# Mutating a minibinder against a Mesorhizobium HTH araC/xylS-type domain-containing protein

Target sequence: MQMAIGEAHKLDEAGSRRVGESLIQLVNGLIQAKPMAPEFRRSPLEALRERIVAYIDANLARSSLSAEDIARHMGCSRRYLHRAFEGEGATLERFVWHRRLERSKEELLSPARASASISEIAFAWRINSSAHFSRAFKSRYDVAPRELRERLRAVVH

Starting binder sequence: SPGNMSDEEVAEQVRLIIRKLRDNREYLSKEFIDFIVDTVKEFLQQIGPDDPEFKELIRELEKLQ

All structures and effects on binding described here were computed by a model, not measured.

## Round 1: N4V + D7Y + V14K

N4V + D7Y + V14K scored far below the starting design, which remained the running best. The variant had no reliable predicted pose, so only the old contacts offered clues. Binder Asp7, in the first helix, had formed a salt bridge with target Lys34, which a neutral tyrosine could not preserve. Binder Asn4, in the opening loop, had grazed target Ala33 and Pro35, while binder Val14 had lightly touched target Leu30. Losing the salt bridge or placing lysine beside a leucine could have been costly, but the effects were not separated.

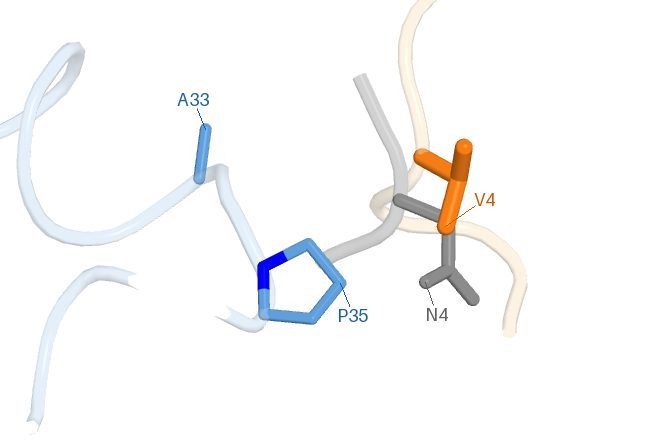
N4V near target Ala33 and Pro35, with the variant laid onto the earlier pose, the old side chain in gray, the new one in orange and target residues in blue. Here and below, any dashes link polar atoms that lie close in one sampled model; only those that persist from model to model count as bonds in the text.

## Round 2: L21E + L28E + F43L

This trio fell far below the running best, and the model could not place it with confidence. Binder Leu21 had packed against target Leu23, and binder Leu28, in the loop between the first two helices, had brushed target Ser16, Val19 and Leu23. Glutamates would bring negative charge to this largely nonpolar patch. In the second helix, binder Phe43 had rested on target Leu30, Ile31 and Lys34, a surface that the smaller leucine might have covered less fully.

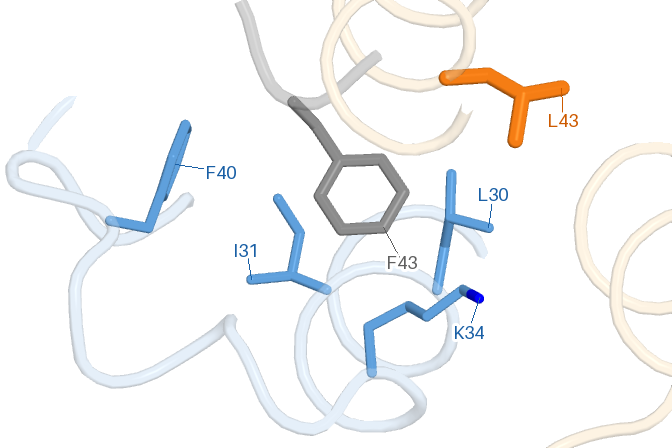
F43L overlaid on the earlier pose, with target Leu30, Ile31, Lys34 and Phe40.

## Round 3: G3D + V14Y + F32L + F35V

With these four mutations, the design scored below the running best. No dependable pose emerged. Both phenylalanines belonged to the binder's second helix: Phe32 had lain against target Gly20, Leu23, Ile24 and Met74, and Phe35 against target Ile24, Pro44, Ala47, Leu48 and Arg51. Shrinking both may have left gaps. Binder Gly3 and Val14 had made only glancing contacts, though a charge at the first or a bulky ring at the second could also have contributed.

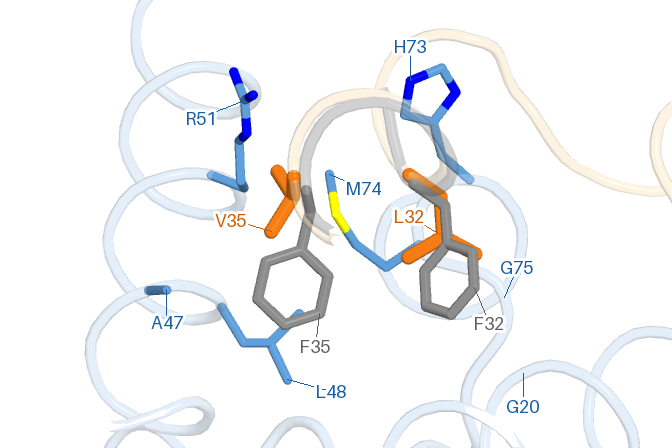
F32L and F35V overlaid on the earlier pose, with target residues including Gly20, Ala47, Leu48, Arg51 and Met74.

## Round 4: E31D

E31D scored above the starting design and became the running best. Near the beginning of the second helix, binder Glu31 had hydrogen-bonded to target His73 and packed against it, and Asp31 did the same. The contacts therefore did not explain the gain. Aspartate is shorter by one methylene group, so it may have held the same acidic group in place with less flexibility to give up on binding.

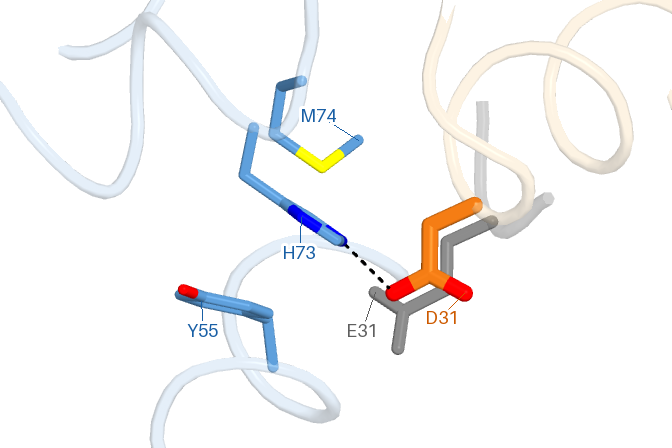
E31D beside target Tyr55, His73 and Met74.

## Round 5: N4W + F32A + I36K

The combination landed far below the running best, now the E31D design. Its position on the target was uncertain. Binder Phe32 had covered target Gly20, Leu23, Ile24, Met74 and Gly75, while binder Ile36, one helical turn later, had packed on target Leu23 and Val27. The mutations removed a ring and introduced a charge along the same hydrophobic face. They also put a large tryptophan where binder Asn4 had just reached target Ala33, and no single cause could be identified.

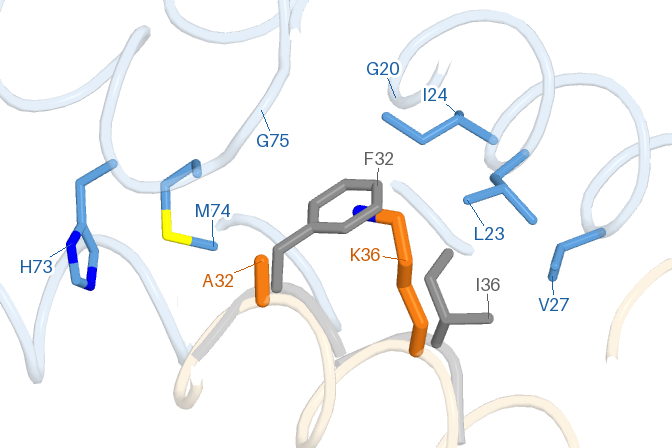
F32A and I36K overlaid on the earlier pose, with target residues including Gly20, Leu23, Ile24, Val27 and Met74.

## Round 6: D7E + I17N + N24L + I36T

These mutations also put the design far below the running best, without a trustworthy pose. Binder Ile17, in the first helix, and Ile36, in the second, had both touched target Val27, with Ile17 also meeting target Leu26 and Ile36 meeting target Leu23. Asparagine and threonine are more polar and plausibly suited that surface less well. D7E kept the charge that had paired with target Lys34 but lengthened its reach, and N24L made the binder's contact with target Val19 nonpolar. Their individual effects remained unknown.

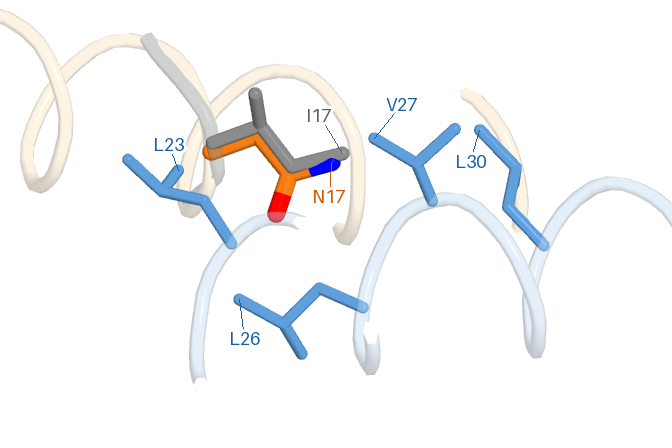
I17N overlaid on the earlier pose, with target Leu23, Leu26, Val27 and Leu30.

## Round 7: N4W + Y27L + I36K

N4W + Y27L + I36K came in far below the running best. The model again found no convincing placement. Binder Tyr27, at the end of the first helix, had packed on target Ser16 and hydrogen-bonded to it through the backbone, a bond that leucine could in principle retain. The other two mutations were shared with round 5, which raised suspicion of the tryptophan near target Ala33 or the lysine facing target Leu23 and Val27 without distinguishing between them.

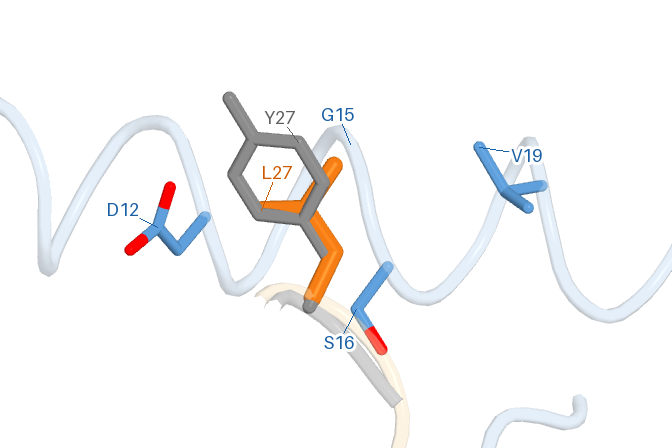
Y27L overlaid on the earlier pose, with target Asp12, Gly15, Ser16 and Val19.

## Round 8: L21S + L28V + S29L

The resulting variant scored far below the running best and lacked a reliable pose. In the connecting loop, binder Ser29 had hydrogen-bonded to the backbone of target His73, and leucine has no hydroxyl to offer such a bond. Binder Leu21 and Leu28 had packed on target Leu23 and Val19, respectively, and both became smaller. The loss could have come from reduced packing, the missing hydroxyl or a change in the loop's shape.

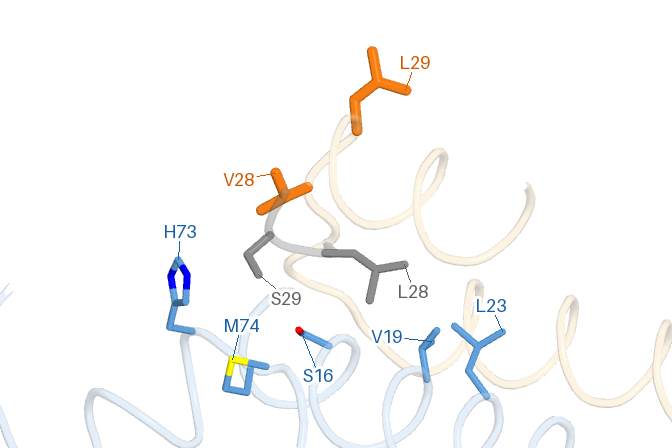
S29L and L28V overlaid on the earlier pose, with target Ser16, Val19, Leu23, His73 and Met74.

## Round 9: Y27L

On its own, Y27L scored about level with the running best and was not kept. Binder Leu27 preserved both the backbone hydrogen bond and the packing against target Ser16. The aromatic ring thus appeared dispensable, as might be expected where the hydrogen bond comes from the main chain. This also suggested that Y27L alone had not caused the drop in round 7.

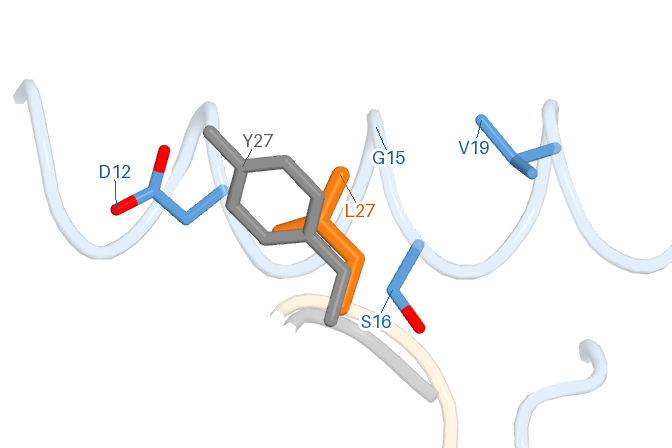
Y27L beside target Asp12, Gly15, Ser16 and Val19.

## Round 10: F32A + I47Y + P49G

This set ended far below the running best, with no well-defined pose. Alanine would give up much of binder Phe32's reach across target Gly20, Leu23, Ile24, Met74 and Gly75. At the far end of the second helix, tyrosine needed more room than binder Ile47, which had packed on target Lys34 and Met36. Binder Pro49 had made no consistent target contact, but glycine could have loosened its loop. Any of these changes might have mattered.

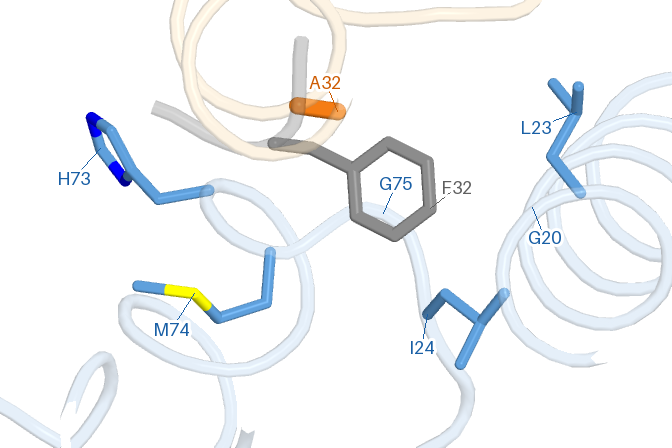
F32A with target Gly20, Leu23, Ile24, His73, Met74 and Gly75.

## Round 11: I17M

I17M scored below the running best. Binder Ile17 had packed on target Leu26 and Val27, and the longer methionine kept those contacts while also reaching target Leu23 and Leu30. Elsewhere, binder Glu42 gained packing on target Phe40, and binder Thr39 lost its contact with target Val27. Touching more residues did not make a better predicted interface. The compact, branched isoleucine may simply have fitted more snugly than the flexible methionine.

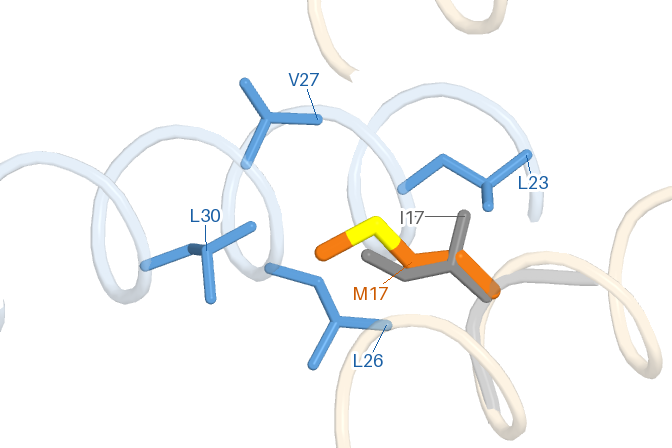
I17M among target Leu23, Leu26, Val27 and Leu30.

## Round 12: I36K

Alone, I36K dropped the design far below the running best. The model could no longer settle on a pose. Binder Ile36 had packed against target Leu23 and Val27, and neither could offer a partner for lysine's charge, so burying it in this arrangement was probably unfavorable. The mutation was enough to cause a large loss in the E31D design and could have accounted for rounds 5 and 7.

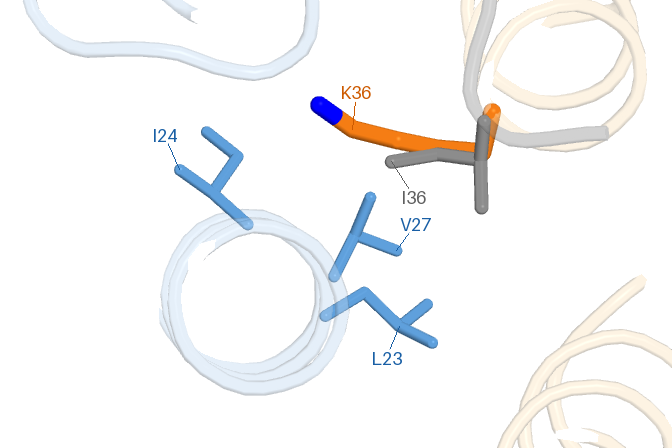
I36K facing target Leu23, Ile24 and Val27.

## Round 13: N4W + L21I + E26R + Y27L

Together, these mutations scored above the running best, and all four were carried forward alongside E31D. Binder Trp4 packed on target Ala33 and Pro35, where asparagine had only skimmed Ala33. Binder Glu26 had lacked a stable contact, whereas the oppositely charged Arg26 formed a salt bridge with target Asp12.

Binder Ile21 maintained the packing on target Leu23, and binder Leu27 kept its interactions with target Ser16 while also touching Asp12. Binder Lys20 lost contact with target Leu26. The tryptophan's broad surface and the new charge pair were plausible sources of the gain, but neither was tested alone.

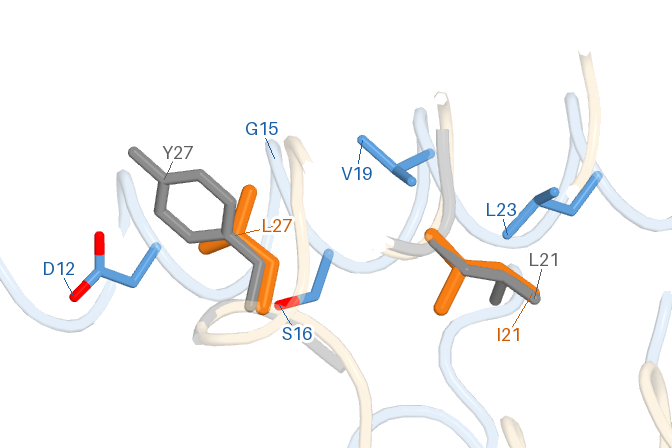
Y27L and L21I with target Asp12, Gly15, Ser16, Val19 and Leu23.

## Round 14: K30D + I36K + V37A

Built on the round 13 design, this variant scored far below that running best. Binder Lys36 packed on target Ile24, giving up isoleucine's contacts with target Leu23 and Val27, while binder Val14 gained a contact with target Leu30. Positions 30 and 37 in the binder's second helix had no persistent target contacts before or after mutation. A poorly accommodated lysine would have been consistent with round 12, although indirect effects of K30D or V37A could not be excluded.

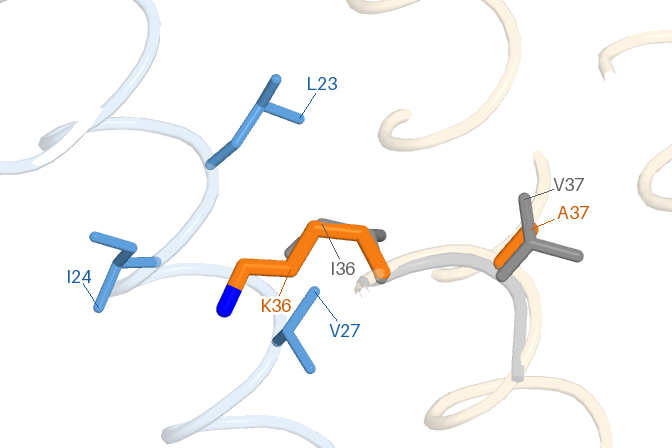
I36K and V37A with target Leu23, Ile24 and Val27.

## Round 15: F32A + I36K + V37A

F32A + I36K + V37A scored far above the running best and replaced it. Binder Ala32 touched only target Met74, giving up the ring's contacts with target Gly20, Leu23 and Ile24. Binder Lys36 left target Val27 and now lay against Gly20 and Leu23, while binder Ala37 stayed clear of the target. Binder Asp31 gained a salt bridge with target Arg51, binder Trp4 reached target Lys34, and binder Val14 took over from Val10 in packing on target Leu30.

One reading was that removing the ring let lysine lay its hydrocarbon stem across the vacated surface. Room alone could not explain the result, however, because F32A and I36K had appeared together in the large loss of round 5. V37A or the L21I, E26R and Y27L mutations inherited from round 13 may also have been needed, so the gain belonged to the combination in this background.

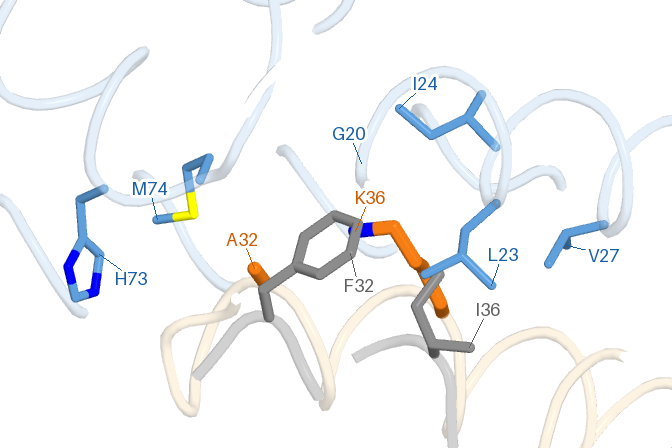
F32A and I36K with target Gly20, Leu23, Ile24, Val27, His73 and Met74.

## Round 16: D7A

D7A scored far below the running best and was discarded. Alanine removed the carboxylate through which binder Asp7 had paired with target Lys34, and the variant had no credible pose. This single mutation showed that the prediction depended strongly on Asp7, probably through the salt bridge, although aspartate can also stabilize the start of a helix.

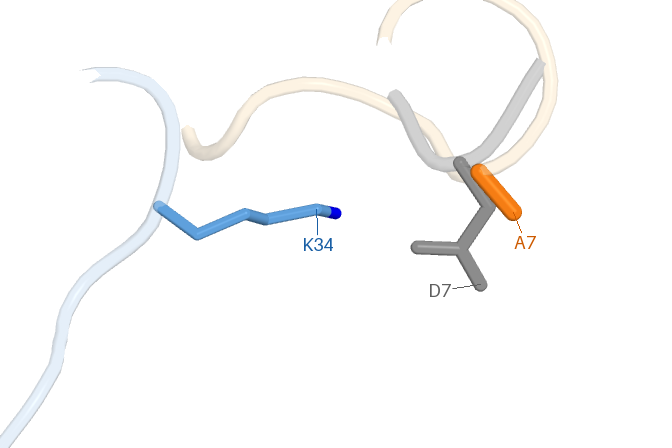
D7A overlaid on the earlier pose, beside target Lys34.

## The final design

The overall best came from round 15 and carried N4W + L21I + E26R + Y27L + E31D + F32A + I36K + V37A. It scored far above the starting design, and its interface was predicted with confidence.

Final binder sequence: SPGWMSDEEVAEQVRLIIRKIRDNRRLLSKDAIDFKADTVKEFLQQIGPDDPEFKELIRELEKLQ

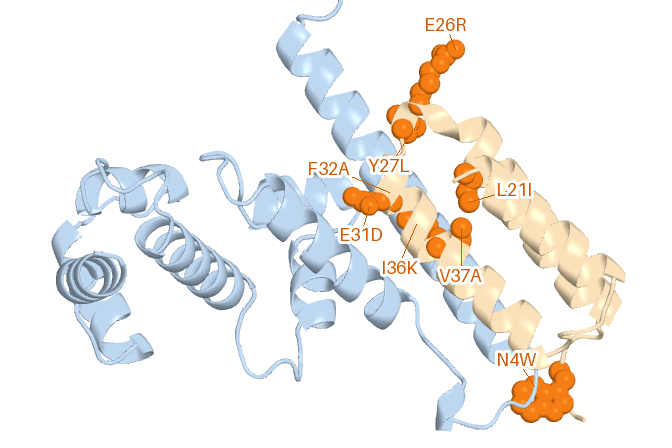
The final complex, with the target in pale blue, the binder in pale orange and side chains that differ from the start as orange spheres.

## What this target wants from a binder

The predictions favored nonpolar coverage of the target helix bearing Val19, Leu23, Ile24, Leu26, Val27, Leu30 and Ile31. Binder Val14, Ile17, Ile21, Leu28, Phe35, Val40 and Phe43 supplied much of it, with isoleucine preferred over methionine at position 17. Variants that shrank Phe35 or Phe43, or made positions 17, 21 or 28 polar, all scored lower, though always with other mutations present.

Around that surface, the predictions favored acidic binder residues: Asp7 facing target Lys34, and Asp31 facing target His73 and Arg51. The final model also paired binder Asp34 and Asp38 with target Arg51, and binder Glu42 with target Arg42. Binder Met5, Leu27 and Ser29 hydrogen-bonded to target Ala33, Ser16 and His73, respectively, while binder Trp4 covered target Ala33 through Pro35.

The clearest changes to avoid were removing the Asp7 side chain and introducing Lys36 by itself. Lysine at that position was favored only together with Ala32 and Ala37 on the round 13 background, so the predictions supported keeping those residues as a set.